The site on this bacterial DUF309 domain-containing protein poses a mixed chemical problem. Aromatic and aliphatic side chains lie among glutamates and lysines on its helices, so a binder has to cover nonpolar surface while accommodating charges of both signs. All effects on binding described here are estimated from modeled structures and have not been tested experimentally.

Target sequence: MRLLLVNEKENISRLFHAGLGHYHSKNFFDAHEVWEELWSEYYLADRKFIQGLIQLSVSFVHLENGNVKGAKSLLKKCREKFESFSGIQRGINMKVLLESIEQVHTAYEAEDFPNDFDWDLVPVLE

Starting design, an 86-residue minibinder: DDDDDDDDEELEEEVERLAREYLFDPSAMRRFEEARREYREALEEGDPEAVRDFLRELRFLGHFFEDEEMAERYKRLVYRLLKRYQ

In silico complex, binder last:
């Protein structure tokens, strides 16, 4: 039993950080895939936070695919999830994350959107 | 064995039912039909990596549902299929 708990914790950490790696490389489909596995396989006290990360990644997948409606919808959903959290969650500053998401939201609502979307607006997860 | 086959067909039917009811975008529906066809072809060919790849595409299409509760239900059903090929 104790060994199983240690392996589970190691697996949760591995999947979480693999998703961060994909996300920071802007491989948003792969990030969401790994975090979907994490969310599906393990009980997580912060399931809503992981859902937010999935939805944030999917917003950018939609944008890459030209699905403007989907990009906006998923950004709204992820913001709703993250608003339940404050301070530092899994090493990520929630105030900074929410401010970054607001900048993305503003860009999503610009008249020339999706043309010339500034991919430097992608929130840094730190 | 026979029970496993029947369970898969029931899961596939429910996945299709949810997609037809909750995928509102015609291009997403076309992607669903294509991914479902590819998944079945991969099963026929005995190519488990392709099976897993197309099941992941099918799961992703749940993010096109407007109803978040039904999206989560759909993704869980597809995940049950995906787990059989891990």
């Amino acid at each position: 039993m104790r060994l199983l708990l240690v392996n589970e914790k190691e697996n949760i950490s591995r999947l979480f950080h693999a998703g961060l790696g994909h996300y920071h490389s802007k491989n948003f489909f792969d990030a969401h895939e790994v975090w979907e596995e994490l969310w599906s396989e393990y009980y997580l006290a912060d399931r809503k936070f992981i859902q937010g990360l999935i939805q944030l990644s999917v917003s950018f997948v939609h944008l890459e695919n030209g699905n403007v409606k989907g990009a906006k919808s998923l950004l709204k959903k992820c913001r709703e999830k993250f608003e339940s959290f404050s301070g530092i969650q899994r090493g990520i500053n929630m105030k900074v994350l929410l401010e970054s998401i607001e900048q993305v939201h503003t860009a999503y609502e610009a008249e020339d959107f999706p043309n010339d979307f500034d991919w430097d607006l992608v929130p840094v997860l730190e | 064995d026979d029970d496993d086959d029947d369970d898969d067909e029931e899961l596939e039917e429910e996945v299709e039912r949810l997609a037809r009811e909750y995928l509102f975008d015609p291009s997403a529906m076309r992607r669903f039909e294509e991914a479902r066809r590819e998944y079945r072809e991969a099963l026929e060919e005995g190519d488990p990596e392709a099976v897993r790849d197309f099941l992941r595409e099918l799961r992703f299409l749940g993010h096109f549902f407007e109803d978040e509760e039904m999206a989560e239900r759909y993704k869980r059903l597809v995940y049950r299929l995906l787990k059989r090929y891990q």

The binder initially meets the target through its third and fourth helices. Each mutant is built on and compared with the template, the best design up to that point. All mutations are in the binder.

## Mutant 1

Here's the takeaway for p.Phe65Tyr + p.Glu68Ile: predicted binding deteriorates sharply. In the template, loop residue Phe65 grazes target Lys77, while Glu68 on helix 4 hydrogen-bonds to target Gln55 and forms a salt bridge with target Lys81. The mutant has no reliable binding pose. Isoleucine can make neither polar interaction, a plausible cause, though the tyrosine may contribute.

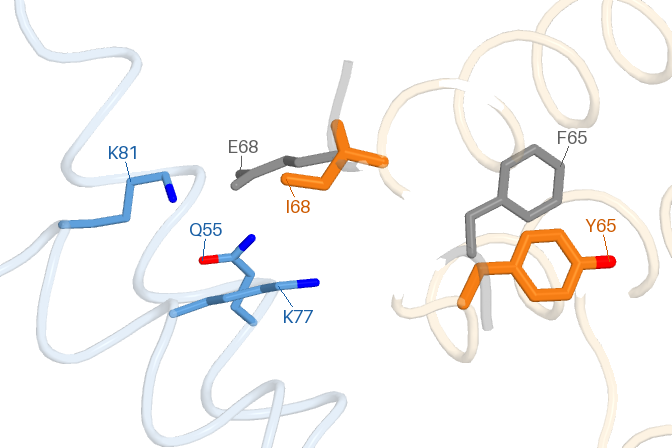
Close-up of p.Phe65Tyr + p.Glu68Ile with target Gln55, Lys77 and Lys81, showing old side chains in gray, new ones in orange and target residues in blue. Each close-up shows one of several predicted models, with close polar atoms joined by dashes; the text counts only contacts that most of the models share.

## Mutant 2

Modeled binding after p.Arg59Gly + p.His63Asp deteriorates greatly. On helix 3, Arg59 pairs with target Glu33 and rests against target Glu36, and His63 hydrogen-bonds to that same Glu36 and touches target Val58. The mutant cannot be placed with confidence. Removing a positive charge and adding a negative one probably suits this acidic patch poorly, and glycine may also loosen the helix.

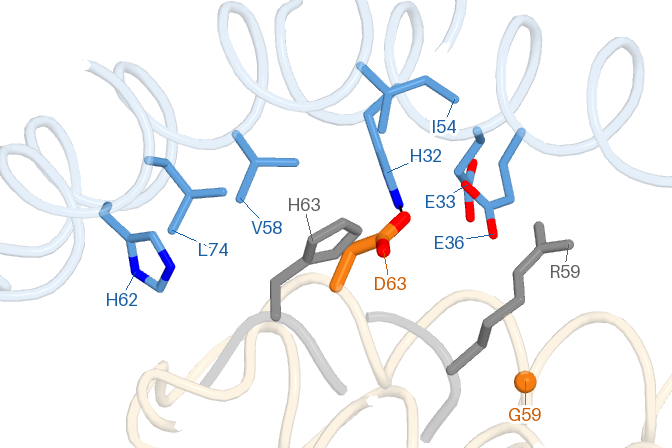
The p.Arg59Gly + p.His63Asp sites, with target residues including Glu33, Glu36 and Val58.

## Mutant 3

If you make p.Arg59Gln + p.Glu68Met, predicted binding goes down steeply. The modeled complex is too uncertain to assign new contacts. Both replacements are neutral, so neither Arg59's salt bridge to target Glu33 nor Glu68's to target Lys81 can survive. Either loss could matter.

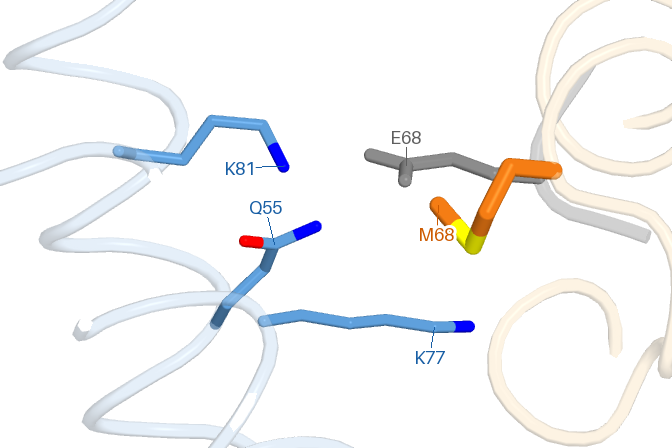
The p.Glu68Met mutation laid onto the template's pose, with target Gln55, Lys77 and Lys81.

## Mutant 4

For the p.Phe24Thr + p.Glu68Trp mutant, predicted affinity declines markedly. Phe24 sits in a loop with no lasting target contact, whereas tryptophan at 68 puts a bulky, uncharged ring where a carboxylate meets target Gln55 and Lys81. No dependable pose emerges. Position 68 is the likelier cause, although Phe24 could help support the binder's fold.

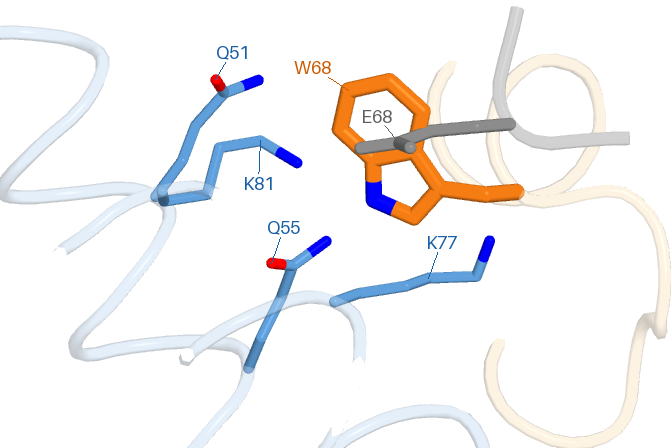
The p.Glu68Trp mutation with target Gln51, Gln55, Lys77 and Lys81.

## Mutant 5

In comparison to the template, the binder carrying p.Arg76Leu + p.Tyr79Trp shows a large gain in predicted affinity. On helix 4, Arg76 only brushes target Trp39, but Leu76 packs against both Trp39 and neighboring Ser40. Trp79 keeps the tyrosine's contacts with target Ser40 and Glu41, though without its hydrogen bond to Glu41 in this model. Better nonpolar coverage is a reasonable explanation, with the credit belonging to the pair. This mutant becomes the template.

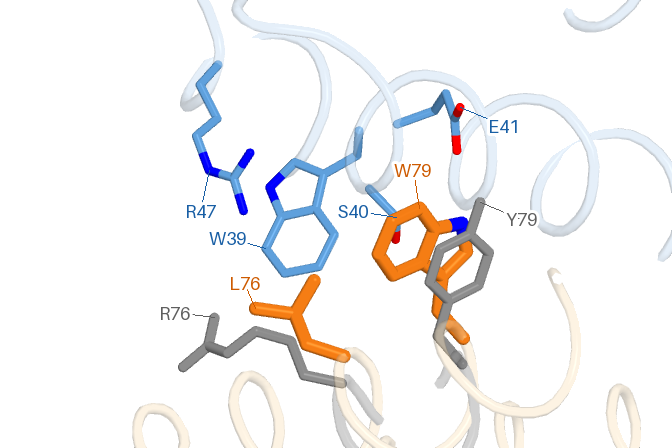
The p.Arg76Leu + p.Tyr79Trp mutations with target Trp39, Ser40, Glu41 and Arg47.

## Mutant 6

Predicted affinity after p.Arg56Pro + p.Glu68Arg + p.Leu76Tyr stands far below that of the template. The mutant lacks a trustworthy pose, and each change is suspect. Proline removes Arg56's salt bridge to target Glu33 and may distort helix 3. Arginine at 68 brings positive charge toward target Lys77 and Lys81, and tyrosine may be too large for leucine's place against target Trp39 and Ser40.

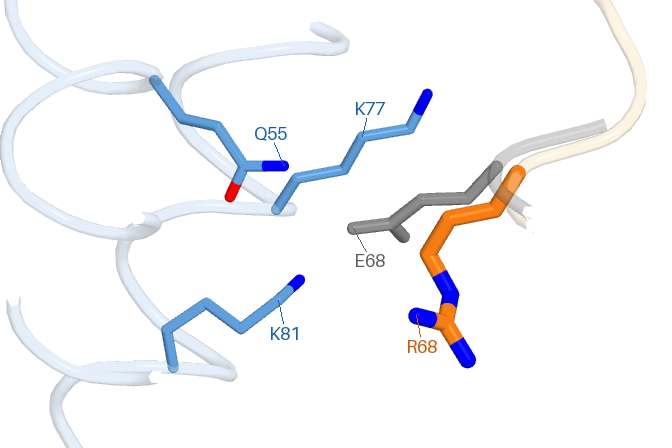
The p.Glu68Arg mutation superimposed on the template's pose, with target Gln55, Lys77 and Lys81.

## Mutant 7

Here's the takeaway for p.Arg59Tyr + p.Phe60Tyr + p.His63Ala: computed binding deteriorates severely. In the template, Phe60 nestles among target Phe29, His32, Val58 and Val61, Arg59 leans on target Glu36, and His63 hydrogen-bonds to that glutamate. The mutant has no well-defined pose. A hydroxyl at 60 may be costly to bury and alanine cannot replace the histidine's bond, but the three effects cannot be separated.

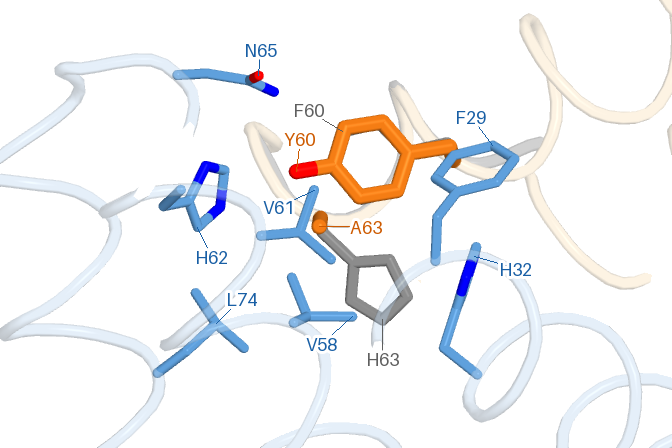
The p.Phe60Tyr + p.His63Ala mutations laid onto the template's pose, with target residues including Phe29, His32, Val58 and Val61.

## Mutant 8

Predicted binding after p.Glu68Phe + p.Lys83Arg deteriorates heavily. Glu68 contacts target Gln55, Lys77 and Lys81, and Lys83 on helix 4 forms a salt bridge with target Glu41. The mutant's placement is unresolved. Since arginine preserves the positive charge at 83, losing the carboxylate at 68 seems the stronger explanation.

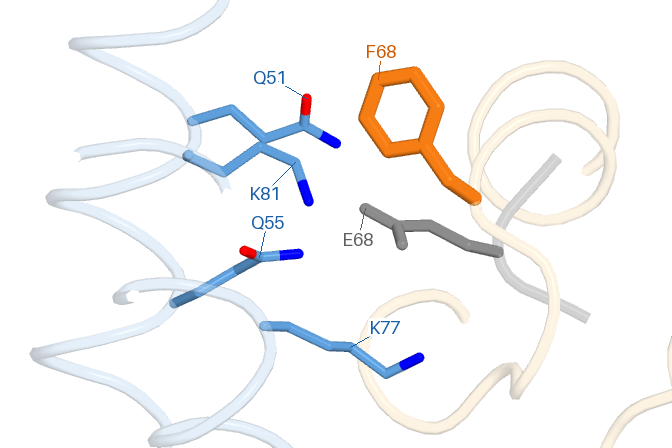
The p.Glu68Phe mutation with target Gln51, Gln55, Lys77 and Lys81.

## Mutant 9

If you make p.Val15Ile + p.Leu77Ala, predicted binding stays about where it is. Neither position 15 on helix 1 nor position 77 on helix 4 holds a steady target contact before or after, which fits the lack of effect. The template is retained.

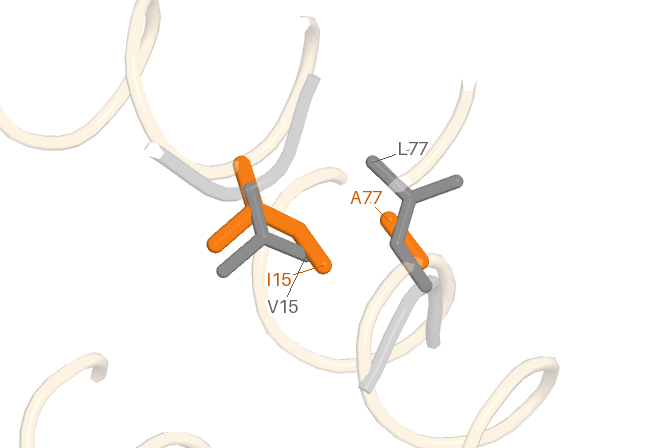
The p.Val15Ile + p.Leu77Ala sites, with no target residue close enough to draw.

## Mutant 10

For the p.Glu9Arg + p.Phe64Glu + p.Glu72Asp mutant, predicted affinity improves. On helix 3, Phe64's packing against target His62 gives way to a hydrogen bond from Glu64 to Asn67, in a target loop. On helix 4, Asp72 keeps the glutamate's contact with target Trp39 and hydrogen bond to target Gln51, using a shorter side chain. Position 9 stays out of the interface. The new polar contact may explain the gain, but no mutant isolates it. All three mutations enter the template.

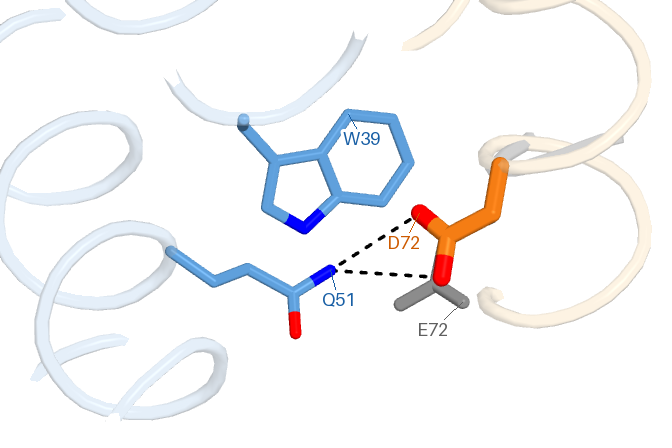
The p.Glu72Asp mutation with target Trp39 and Gln51.

## Mutant 11

In comparison to the template, the binder carrying p.Ser27Lys + p.Asp53Arg shows essentially no change in predicted affinity. These positions, on helices 2 and 3, have no persistent target contacts in either form. Extra positive charge here appears to offer little, and the template stays.

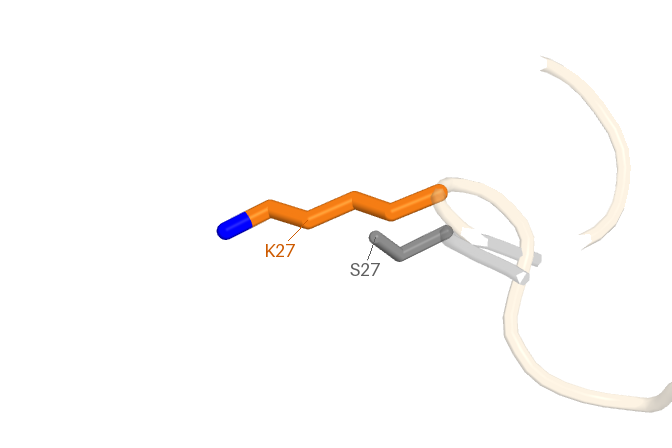
The p.Ser27Lys site, with no target residue within drawing range.

## Mutant 12

Modeled affinity after p.Ala28Leu + p.Arg73Glu stands about level with that of the template. Neither the larger side chain on helix 2 nor the reversed charge on helix 4 engages the target steadily, and the original residues do not either. The pair is not carried forward.

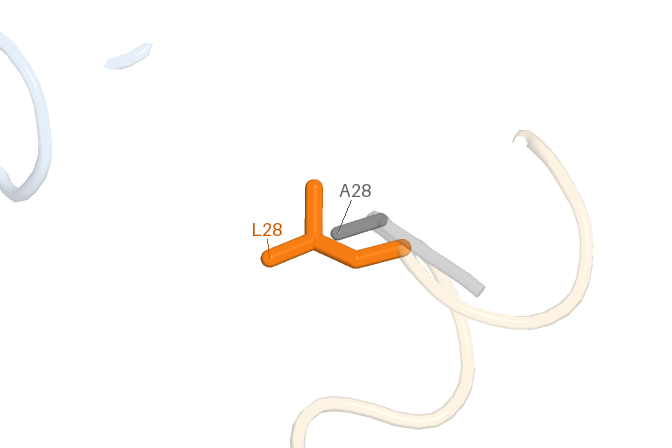
The p.Ala28Leu site, with no target residue near enough to show.

## Mutant 13

Here's the takeaway for p.Arg59Lys + p.Phe60Pro + p.Lys83Asp: expected binding deteriorates drastically. Lysine keeps the charge at 59 beside target Glu36, but proline removes the ring that contacts target Phe29, His32, Val58, Val61 and His62, and may kink helix 3. Aspartate at 83 swaps the salt bridge to target Glu41 for likely repulsion. Either of these harsher changes could account for the absence of a credible pose.

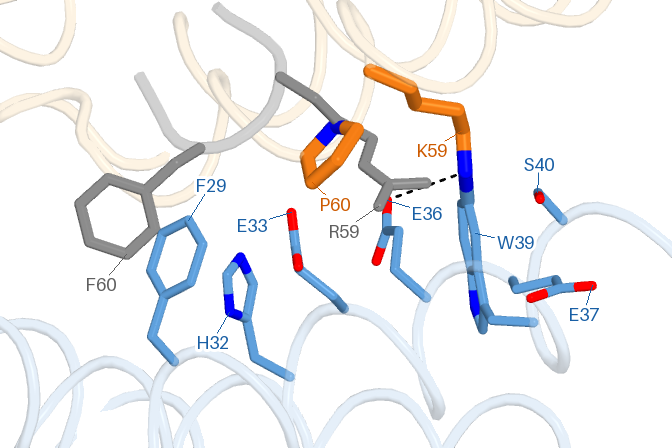
The p.Arg59Lys + p.Phe60Pro mutations, with target residues including Phe29, His32, Glu33 and Glu36.

## Mutant 14

Predicted binding after p.Leu11Ala + p.Val15Ile improves. Both positions lie on helix 1 and make no steady target contact before or after. Elsewhere, the binder's terminal Gln86 gains a hydrogen bond to target Glu37. A subtle shift in the binder's own packing is possible, but the contacts at the mutated sites do not explain the gain. This mutant becomes the template.

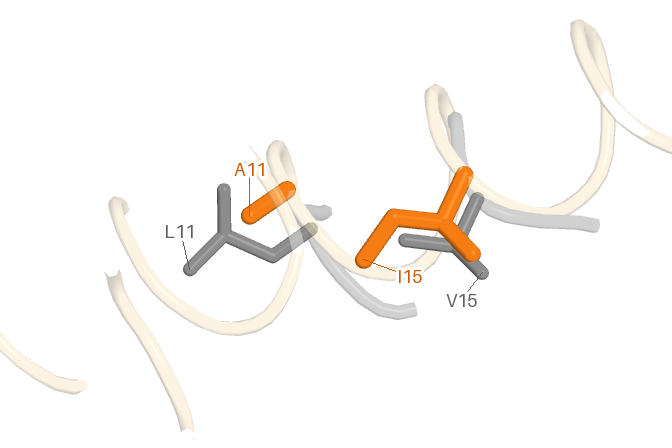
The p.Leu11Ala + p.Val15Ile sites, with no target residue close enough to draw.

## Mutant 15

If you make p.Glu64Tyr + p.Asp72Lys, modeled binding goes down substantially. Tyr64 packs against target His62, as phenylalanine does in earlier designs, and gives up the hydrogen bond to target Asn67. Lys72 still touches target Trp39 but loses the hydrogen bond to target Gln51. Packing alone seems not to make up for the two polar contacts, though each mutation's share is unknown.

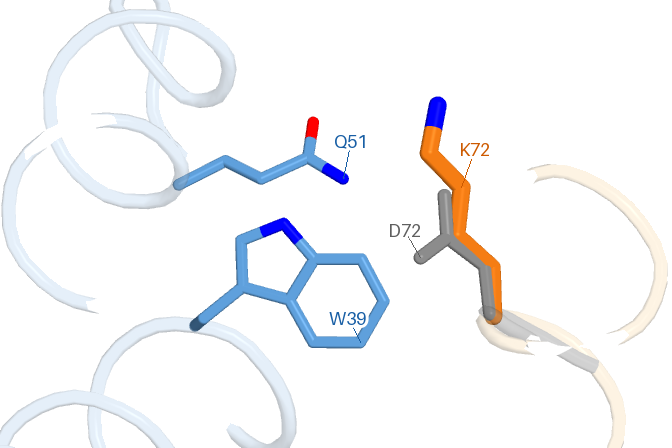
The p.Asp72Lys mutation with target Trp39 and Gln51.

## Mutant 16

For the p.Ala28Leu + p.Pro48Arg mutant, predicted affinity holds roughly steady. Position 28 on helix 2 and position 48 on helix 3 remain without regular target contacts. Leucine at 28 again appears tolerated without evident benefit, and the template is unchanged.

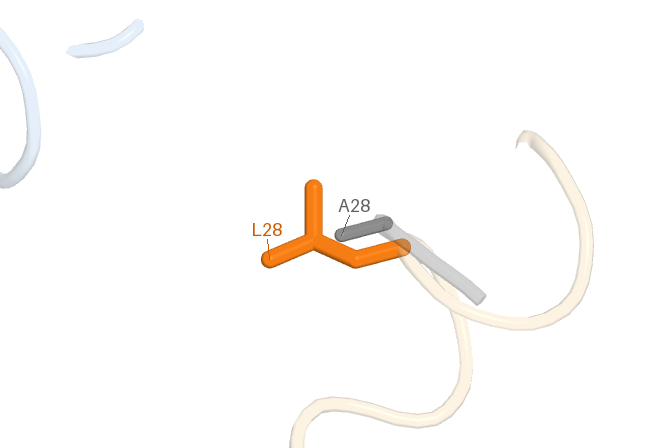
The p.Ala28Leu site, with no target residue within drawing range.

## Mutant 17

In comparison to the template, the binder carrying p.Phe60Met + p.Phe65Leu + p.Lys83Phe shows a large loss of predicted affinity. Met60 still reaches target Phe29, His32, Val58 and Val61, but no longer His62. Leu65, like the phenylalanine, only skims target Lys77. Phe83 loses the salt bridge to target Glu41, and binder Gln86 loses its bond to target Glu37. A less complete fit at 60 and the missing charge pair probably both contribute.

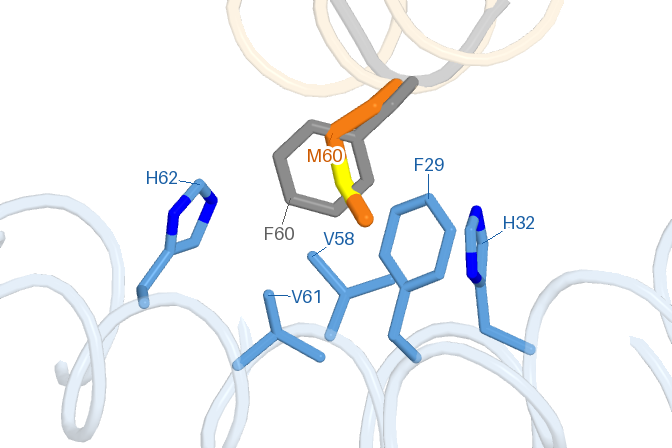
The p.Phe60Met mutation with target Phe29, His32, Val58, Val61 and His62.

## Mutant 18

Predicted affinity after p.Asp6Glu + p.Phe24Leu + p.Met70Ala stands roughly level with that of the template. The sites, on helix 1, a loop and helix 4, have no stable target contacts with old or new residues. The hydrogen bond from binder Gln86 to target Glu37 disappears, suggesting that it matters little by itself. The template is kept.

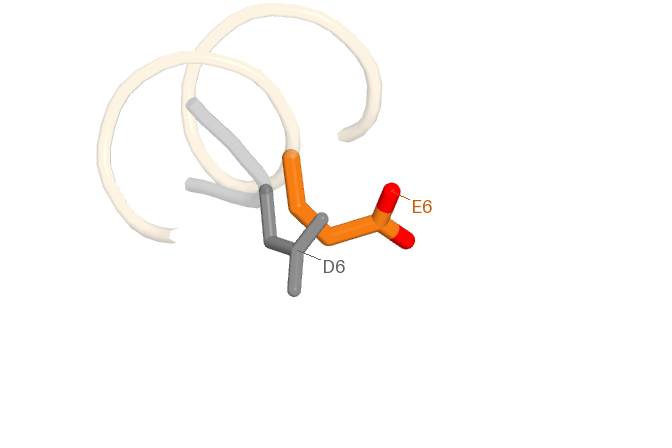
The p.Asp6Glu site, with no target residue near enough to show.

## Mutant 19

Here's the takeaway for p.Glu68Phe + p.Leu76Phe: predicted binding deteriorates sharply. In this template, Glu68 lies against target Lys77 and pairs with target Lys81, although it also sits near the like-charged target Glu80. Leu76 fits against target Trp39 and Ser40. The mutant yields no convincing pose. Any relief from repulsion at 68 may be outweighed by the lost salt bridge, and a ring at 76 may crowd the interface.

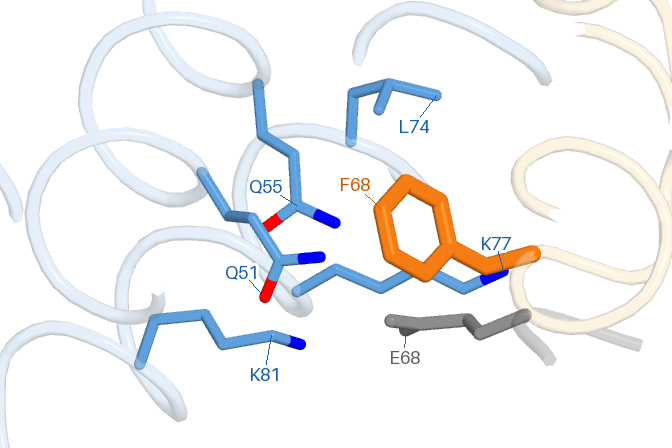
The p.Glu68Phe mutation with target Gln51, Gln55, Leu74, Lys77 and Lys81.

## The resulting design

The best design is mutant 14, which carries p.Glu9Arg + p.Leu11Ala + p.Val15Ile + p.Phe64Glu + p.Glu72Asp + p.Arg76Leu + p.Tyr79Trp relative to the start. Its predicted binding is far better than the starting design's, and its interface is modeled with confidence.

Final sequence: DDDDDDDDREAEEEIERLAREYLFDPSAMRRFEEARREYREALEEGDPEAVRDFLRELRFLGHEFEDEEMADRYKLLVWRLLKRYQ

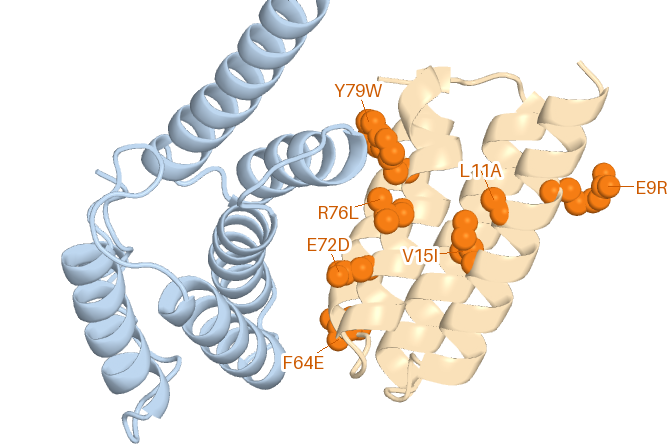
The whole final complex, with the target in pale blue, the binder in pale orange and side chains that differ from the start as orange spheres.

## What this target wants from a binder

The predictions favor two nonpolar anchors. One is binder Phe60, set among target Phe29, His32, Val58, Val61 and His62. The other is binder Leu76 with Trp79, covering target Trp39, Ser40 and Glu41, with the tryptophan also touching Glu37 and hydrogen-bonding to Glu41 in the final model.

Around these anchors, the models favor complementary polar groups. Binder Arg56 and Arg59 pair with target Glu33, Lys75 and His63 engage target Glu36, and Lys83 pairs with target Glu41. Acidic side chains suit binder positions 64, 68 and 72, which meet target Asn67, Lys81 and Gln51, respectively.

Above all, the predictions argue against replacing Glu68, since every mutant with a hydrophobic, aromatic or positive residue there fares much worse. They also disfavor replacing Phe60, placing aromatic rings at 76, putting proline in the contact face of helix 3, and removing the positive charges opposite the target's glutamates. Changes away from the interface are mostly neutral in the models. Because every mutant combines mutations, these preferences are inferred from patterns rather than established one position at a time.